Mutations at a nanobody interface with bleomycin resistance protein

The surface that this nanobody covers on bleomycin resistance protein consists mostly of loops and a short stretch of strand, with exposed leucine, proline and aromatic side chains lying beside acidic ones. All structures and binding effects described here come from computation rather than experiment.

Target sequence: MPADDFFIDGGVAPMIPEFFVLDFKTSYKFWTEILDFKVVFEREGYAYLRRGTVEFMIAQAHRHWATGPFDLPLGRGINFQIFVDDPDALAKKLVESGYPLFDDVKETWPTSGGVARGYRQFLVQGPEGYLLRFAKKLGVRPAEKDTAPPPASEDVTVPDKV

Starting nanobody sequence: QVQLVESGGGLVQAGGSLRLSCAASRRTSGALTMAWFRQAPGKEREFVAKIYVFLGITTYGDSVKGRFTISRDNAEYLVYLQMDSLKPEDTAVYYCAAGRINAFIDSPEEFSYWGQGTQVTVSS

Modelled complex:
């Protein structure tokens, strides 16, 4: 099978995070065997990974490009939302593999601009604490109108109201 | 539904040793951080030690560093606290805790699962 001009085995995602990992063997198993990322190419202490259209790199931590000490958890202040077809099956596999969920699988419908967008998702930390959010899109619906009742509007009853 | 069970507490003379164990149910066996806390009568819970389970990285409270060692069983369902050179000041109820990977070592509220505790008494 012919490869793309830029990468031997395919296309290029427009954004490709690289995770520094602290035990390459442990994290390689997490990403490839548990999360089902495929290895596009690898070398000692480095792997370029793909799952559908998602592309990540993992690399054994080293001081080149390090911005500080590698105190756990890594990736503070960031999470990575990754769309998958079956978040329930992946969550089950993670738990059975010894990775507890950060948040359990649940359905949520955040609202913005008059619409609600549905997600079925869970969160998990990898061995270094990087926070991953695996989600399935459930669609779009109109946002529910404010349904909170006025506080005891019966307290402001009209005078001739029985 | 989530159970942590401590064992190994007891009475020991100053300078002696004890080994505490924490067994987790299957649902907490994959917790990413396991920790020991202790509480003496009339005092706040004090951080003793923690281990990041998959990487084996450990952290200790200042009062126990060099004397206590946290470790895990290869089966990954047991965590131990080896306590050497015990002092009367180590007398407390010792609690096992489990939670997410986090940096909040002085914040017991950041641990989701707790055992019922085991008494350690160090006599003069």
């Amino acid at each position: 099978m012919p490869a793309d001009d830029f990468f031997i085995d395919g296309g290029v995602a427009p954004m490709i995070p690289e995770f520094f990992v602290l035990d390459f063997k442990t994290s390689y198993k997490f990403w490839t065997e548990i999360l089902d990322f495929k290895v596009v190419f690898e070398r000692e202490g480095y792997a370029y990974l793909r799952r559908g259209t998602v592309e990540f790199m993992i690399a054994q931590a080293h001081r080149h490009w390090a911005t500080g000490p590698f105190d756990l958890p890594l990736g503070r202040g960031i999470n990575f939302q990754i769309f998958v077809d079956d978040p329930d099956a992946l969550a089950k596999k993670l738990v059975e593999s010894g990775y507890p969920l950060f948040d359990d699988v649940k359905e949520t419908w955040p609202t913005s601009g008059g619409v609600a967008r549905g997600y079925r998702q869970f969160l998990v930390q990898g061995p270094e604490g990087y926070l991953l959010r695996f989600a399935k899109k459930l669609g779009v619906r109109p946002a529910e109108k404010d349904t909170a009742p006025p506080p005891a509007s019966e307290d402001v009853t009209v005078p001739d109201k029985v | 539904q989530v159970q942590l069970v401590e064992s190994g507490g007891g009475l020991v003379q100053a300078g002696g040793s004890l080994r505490l164990s924490c067994a987790a149910s299957r649902r907490t066996s994959g917790a990413l951080t396991m920790a020991w806390f202790r509480q003496a009568p009339g005092k706040e819970r004090e951080f003793v030690a923690k281990i990041y389970v998959f990487l084996g990285i450990t952290t200790y409270g200042d009062s126990v560093k060099g004397r206590f060692t946290i470790s895990r069983d290869n089966a990954e369902y047991l965590v131990y606290l080896q306590m050497d050179s015990l002092k009367p000041e180590d007398t407390a109820v010792y609690y096992c805790a489990a939670g997410r990977i986090n940096a909040f070592i002085d914040s017991p509220e950041e641990f989701s699962y707790w055992g019922q505790g085991t008494q350690v008494t160090v006599s003069s």

Residues are numbered sequentially along each chain, not by an antibody convention. At the outset, the binder's CDR1 meets target Pro100 and Gln125, CDR2 covers a patch including Leu22, Leu72, Tyr99 and Pro127, and CDR3 reaches Pro73, Phe102, Asp103, Gln125 and Gly129. Each variant is compared with its parent, the best design up to that point.

Relative to the starting design, L32A in CDR1 with N102Y in CDR3 is predicted to favor complex formation. Binder Asn102 only grazes target Pro73, whereas Tyr102 packs against Pro73 and Pro127 to Gly129, forms a backbone hydrogen bond with Gln125 and bonds to the Pro127 backbone. Ala32 gives up the leucine's packing on target Pro100 and Gln125. The pose shifts, and binder Tyr52 gains a hydrogen bond to the target Leu72 backbone. The ring's broad contact plausibly drives the gain, although the mutations are not tested separately. Both enter the parent.

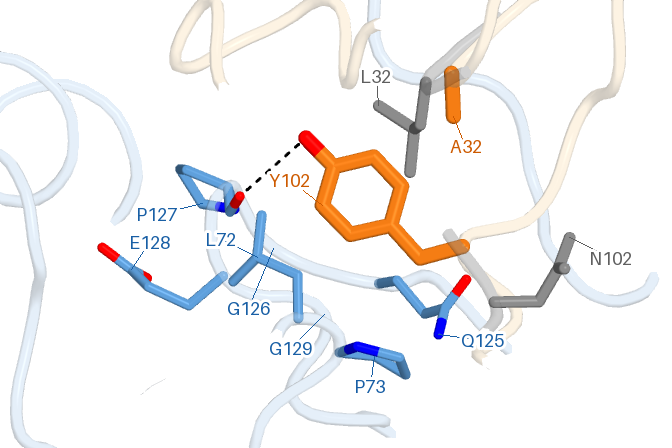
N102Y and L32A are shown near target Pro73 and Gln125 to Gly129, with old side chains gray, new ones orange and target residues blue. The close-ups each come from a single predicted structure, whose polar contacts are dashed; a bond that most other predictions lack is treated as absent in the text.

For Y52W in CDR2 with Y102H, the predicted call is that binding is sharply down. Binder Trp52 packs on target Leu72 and Pro73 but lacks the backbone hydrogen bond, and His102 retains only a marginal contact with Pro73. In the shifted pose, binder Arg100 also loses the parent's salt bridge to target Asp104. The smaller, more polar histidine seems a poor match for this proline-lined site.

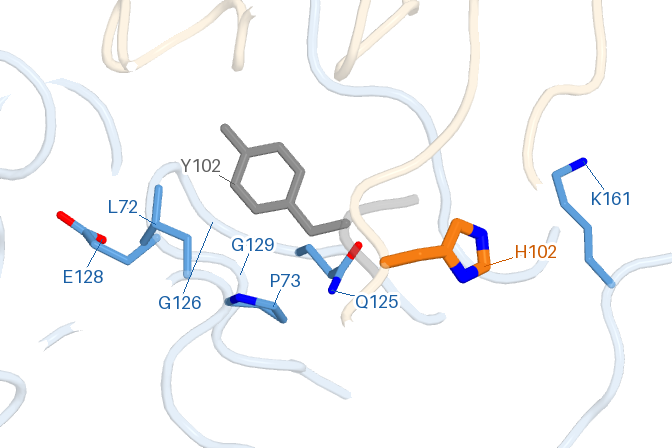
Y102H is shown with target Leu72, Pro73, Gln125, Glu128 and Gly129.

Under G30Y in CDR1 and L55A in CDR2, the interface is expected to become much weaker. No reliable pose emerges. In the parent, binder Gly30 brushes target Pro100, and Leu55 packs among Leu22, Thr26, Pro127 and Glu128. Alanine may be too short to fill that space, or tyrosine may crowd the edge of the interface.

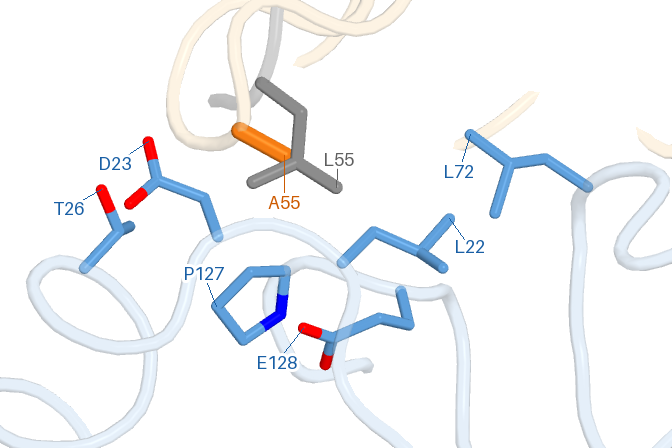
L55A is shown with target Leu22, Thr26, Pro127 and Glu128.

F54Y in CDR2 with Y102W seems, in the model, to strongly disfavor complex formation, and the binder cannot be placed with confidence. The parent's Phe54 lies against target Gly98 to Pro100 and Pro127, next to the site of binder Tyr102. Both mutations enlarge rings that already pack on the target, so crowding is a possible cause.

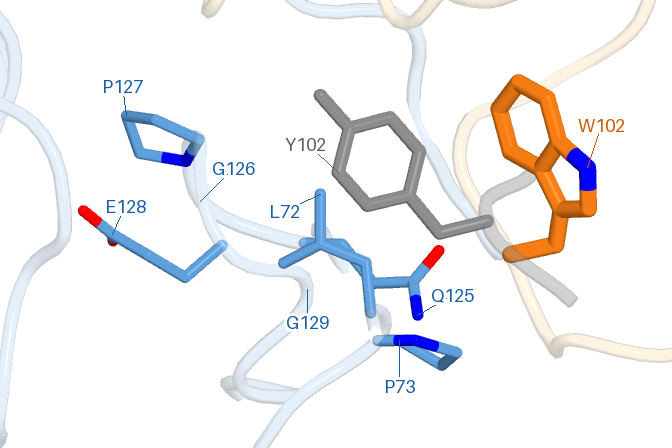
Y102W is shown with target Leu72, Pro73 and Gln125 to Gly129.

The computed call for L55R with R100Y in CDR3 is a steep fall in binding. The binding geometry is again uncertain. L55R puts a charge where leucine makes nonpolar contacts, while R100Y removes the arginine that pairs with target Asp104 and hydrogen bonds to the Leu101 backbone. Either could account for the loss.

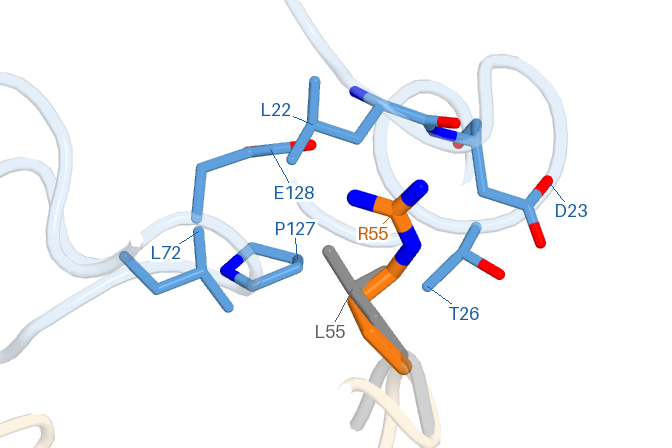
L55R is shown near target Leu22, Thr26, Pro127 and Glu128, with the variant laid onto the parent's pose.

With I57T in CDR2 and Y102R, the modelled interface becomes weaker. Binder Thr57 scarcely reaches target Leu72, on which isoleucine packs. Arg102 leaves the tyrosine's site for target Val156, the pose shifts, and the salt bridge to Asp104 is lost. A flexible, charged side chain apparently cannot stand in for the flat ring.

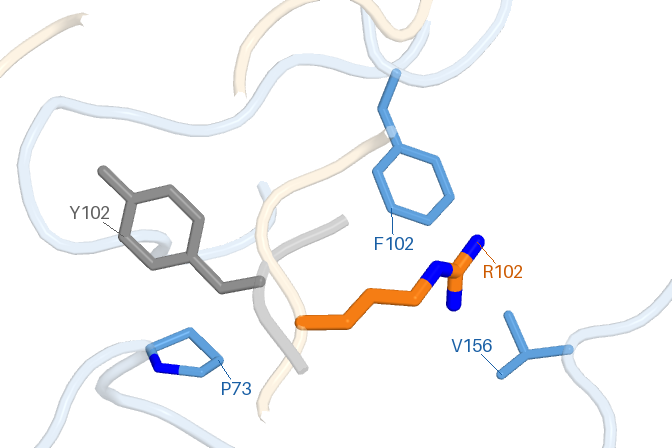
Y102R is shown with target Pro73, Phe102 and Val156, with the parent laid onto the new pose.

Relative to the parent, the CDR3 mutations I101H and F104Y are predicted to favor complex formation. Binder His101 packs on target Phe102, as isoleucine does. Tyr104 keeps the contact with target Arg76 and adds Pro73, while binder Tyr102 gains Leu72 and Arg100 leaves target Pro100. Fuller coverage of the Leu72 and Pro73 loop may explain the improvement. Both mutations are carried forward.

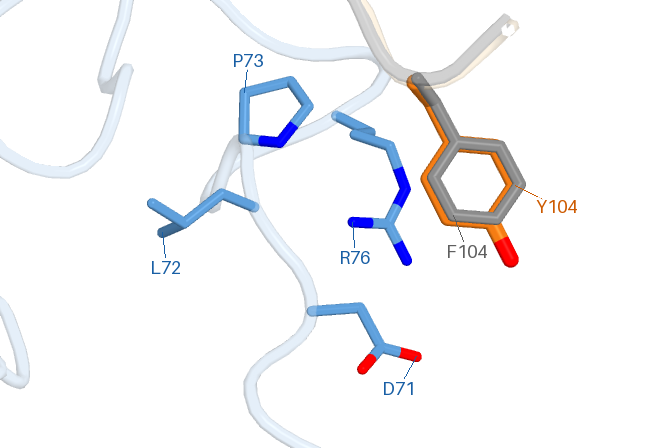
F104Y is shown with target Asp71, Leu72, Pro73 and Arg76.

For R100Q with Y104M, predicted binding is down. Binder Met104 still packs on target Pro73 and Arg76, but Gln100 merely rests on Pro100, without the Asp104 salt bridge or the Leu101 hydrogen bond. Binder His101 and Tyr102 gain hydrogen bonds to the target backbone, yet these do not compensate. The missing charge pair is the likelier cause.

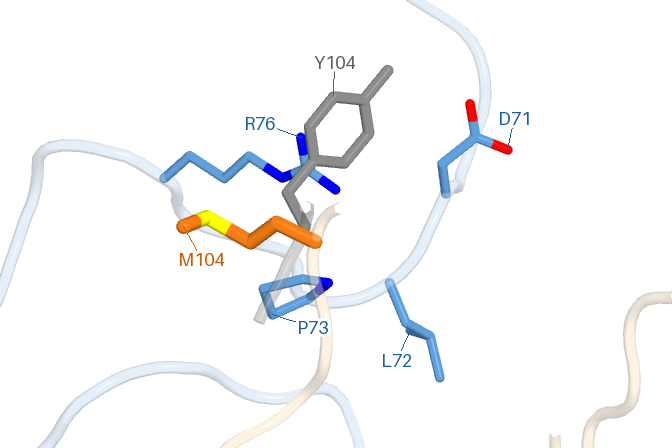
Y104M is shown with target Asp71, Leu72, Pro73 and Arg76.

Under F54W and L55E, the interface is expected to weaken greatly. No dependable structure of the complex results. Glutamate at binder position 55 would bring a negative charge close to target Glu128 and replace nonpolar packing, while tryptophan may be too bulky beside target Tyr99 and Pro127.

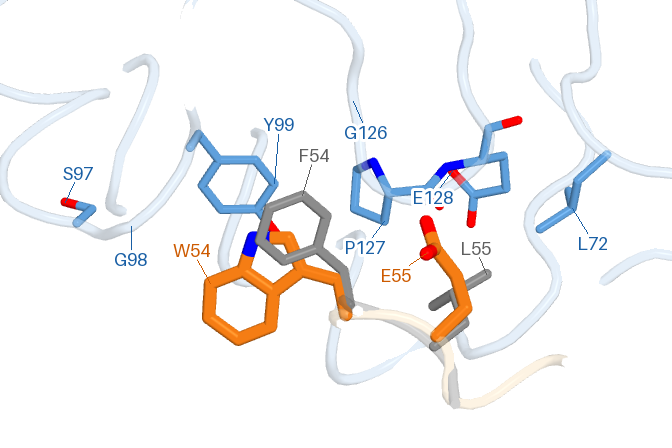
L55E and F54W are shown near target Tyr99, Pro127 and Glu128, with the variant laid onto the parent's pose.

G30A with Y52H appears to disfavor the modelled complex. Binder Ala30, like glycine, hardly contacts target Pro100. His52 stays on target Leu72 without bonding to its backbone, and binder Ile57, Tyr102 and Tyr104 each lose packing on that loop. Tyr52 may therefore help to hold the loop against its neighbors in the binder.

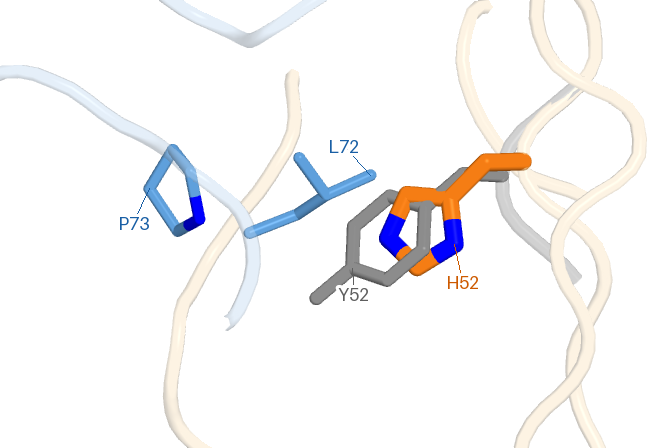
Y52H is shown with target Leu72 and Pro73.

The prediction for S29F in CDR1 with Y52I is that binding is far down. Binder Ser29 skims target Gly98 and Pro100, whereas Phe29 finds no stable contact. Ile52 packs on Leu72 but has no side-chain group for a hydrogen bond. Binder Phe54 also loses target Pro100 and Pro127, and Leu55 loses Thr26, suggesting that CDR2 sits less snugly.

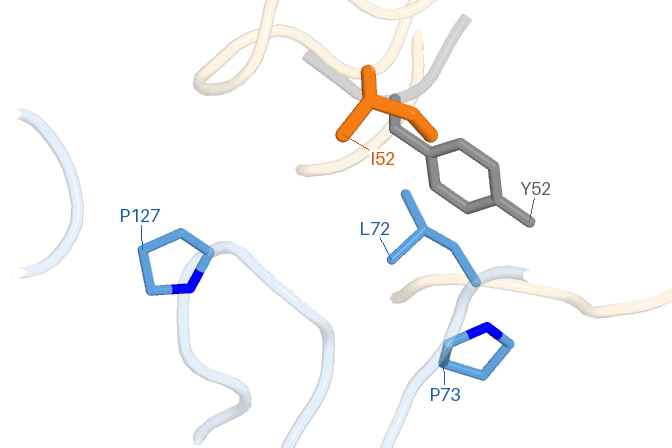
Y52I is shown with target Leu72, Pro73 and Pro127.

With T28S in CDR1 and D106N in CDR3, the computed interface becomes stronger. Neither position makes a lasting contact with the target before or after mutation, and binder Tyr104 simply trades target Pro73 for Asp71. The contacts do not explain the gain. Both mutations join the parent.

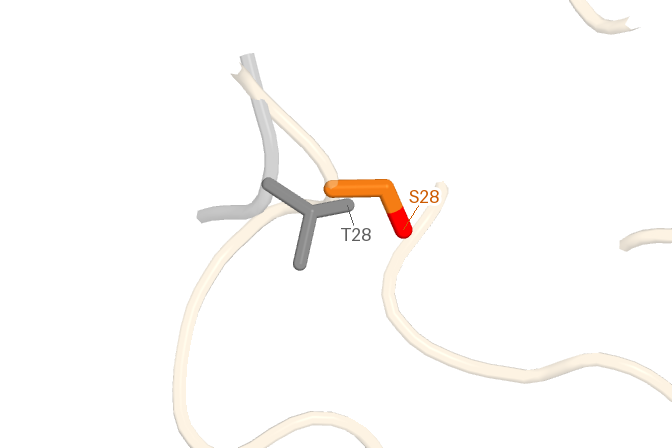
T28S is shown with no target residue close enough to be drawn.

Relative to this parent, Y52W with H101P is predicted to strongly disfavor complex formation. The model settles on no credible pose. Tryptophan removes the hydroxyl that probably bonds to target Leu72. Proline replaces the ring that packs on target Phe102 and restricts the CDR3 backbone, which could displace the adjacent binder Tyr102.

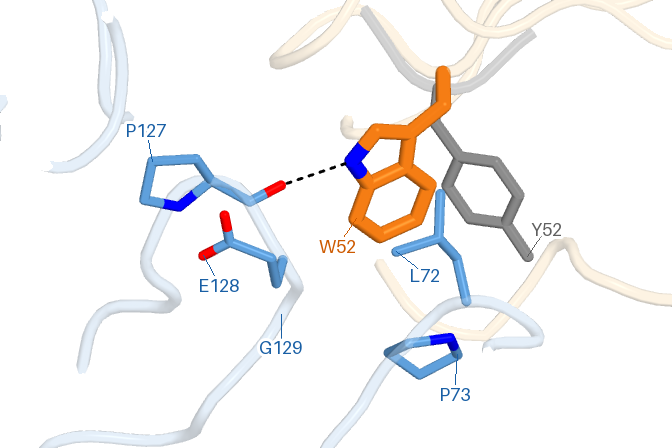
Y52W is shown with target Leu72, Pro73 and Pro127 to Gly129.

For G30I with Y52D, the computed call is a large drop in binding. Binder Ile30 remains at the fringe of target Pro100, and Asp52 touches Leu72 without the hydrogen bond. Binder Phe54, Leu55 and Tyr104 lose target Pro100, Glu128 and Asp71, respectively. A short, charged side chain is probably ill suited to covering a leucine.

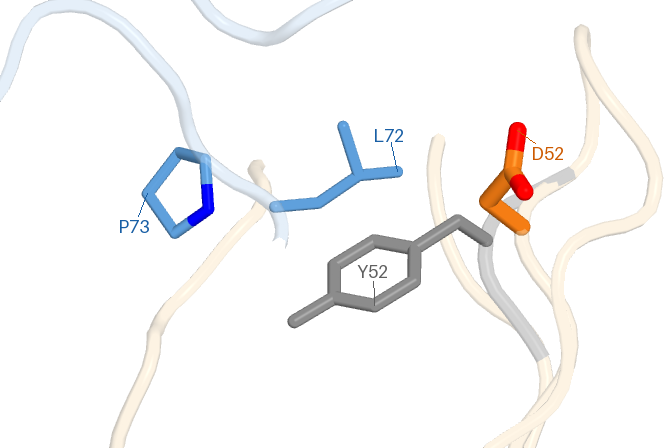
Y52D is shown with target Leu72 and Pro73.

Under F54S and Y102F, the interface is predicted to become stronger. Binder Ser54 gives up the packing on target Gly98 to Pro100 but stays against Pro127 and hydrogen bonds to its backbone. Binder Phe102 loses the tyrosine's bond to that same backbone, keeps its other contacts and adds packing on Gln125. Serine thus appears to take over a polar role from the tyrosine hydroxyl. Elsewhere, binder His101 bonds to the target Phe102 backbone, Tyr104 returns from Asp71 to Pro73, and Leu55 loses Leu22. Both mutations are retained.

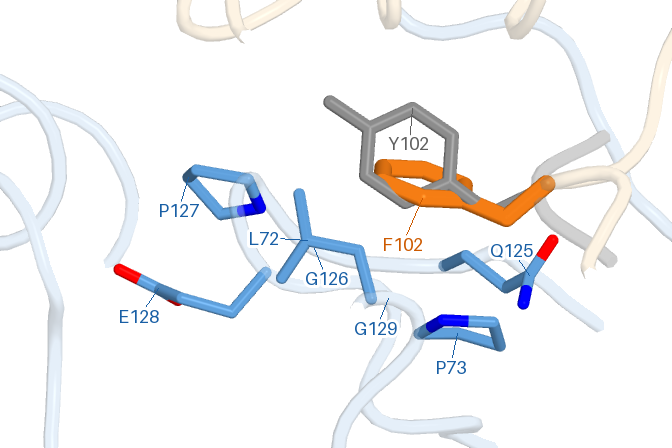
Y102F is shown with target Leu72, Pro73 and Gln125 to Gly129.

R100N with F102Y seems to disfavor complex formation in the prediction. Binder Asn100 packs on target Pro100 and loses the arginine's links to Leu101 and Asp104. Tyr102 reclaims the hydrogen bond to the Pro127 backbone while Ser54 switches to target Tyr99, which suggests that the two hydroxyls compete for one acceptor.

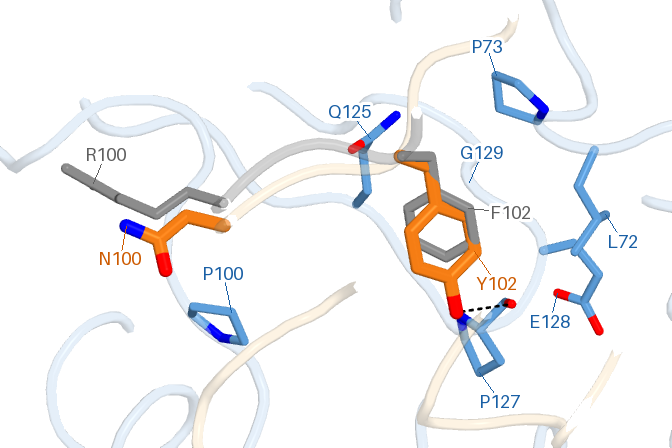
F102Y and R100N are shown with target Pro73, Pro100, Gln125 and Pro127.

The modelled call for H101Y with Y104F is that binding is sharply down. Binder Tyr101 packs on target Phe102 but lacks the histidine's hydrogen bond to its backbone. Phe104 keeps target Arg76 and loses Pro73. Both losses may contribute, although they seem modest for so large an effect.

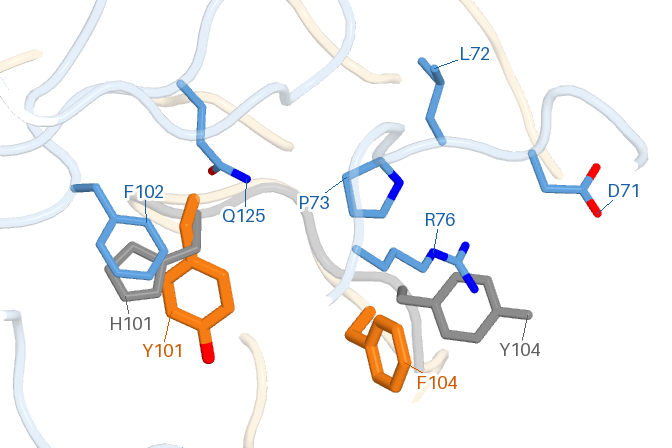
Y104F and H101Y are shown with target Pro73, Arg76 and Phe102.

The best design overall carries T28S, L32A, F54S, I101H, N102F, F104Y and D106N. Its predicted binding is far better than that of the starting design, and its interface is modelled with confidence.

Final nanobody sequence: QVQLVESGGGLVQAGGSLRLSCAASRRSSGAATMAWFRQAPGKEREFVAKIYVSLGITTYGDSVKGRFTISRDNAEYLVYLQMDSLKPEDTAVYYCAAGRHFAYINSPEEFSYWGQGTQVTVSS

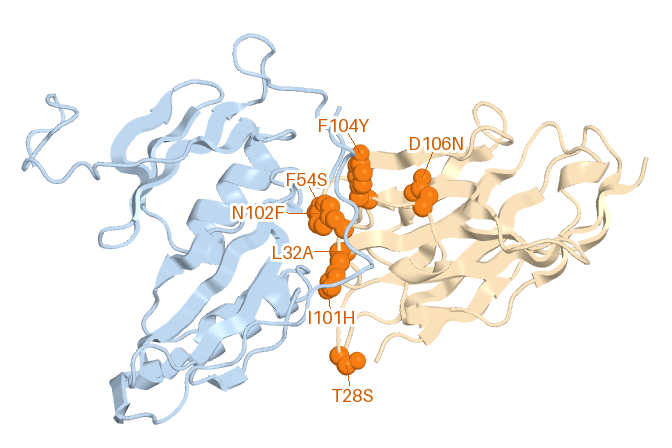
The whole final complex is shown with the target pale blue, the binder pale orange and the side chains that differ from the start as orange spheres.

Because every variant pairs two mutations, the preferences at single positions are inferences. The predictions favor a six-membered aromatic ring at binder position 102, lying across target Leu72, Pro73 and Gln125 to Gly129, with phenylalanine preferred when Ser54 bonds to the Pro127 backbone. Around it in CDR3, they favor Arg100 to pair with target Asp104, His101 to pack on and bond to target Phe102, and Tyr104 to span Pro73 and Arg76. In CDR2, they favor Tyr52 for both packing and hydrogen bonding at target Leu72, Ile57 beside it, and the nonpolar Leu55 against Thr26, Pro127 and Glu128.

The changes to avoid, by the same predictions, are replacing Tyr52 or Arg100, shortening or charging position 55, enlarging the ring at 54, placing proline or tyrosine at 101, and placing histidine, arginine or tryptophan at 102. Added bulk at CDR1 positions 29 and 30 shows no computed benefit.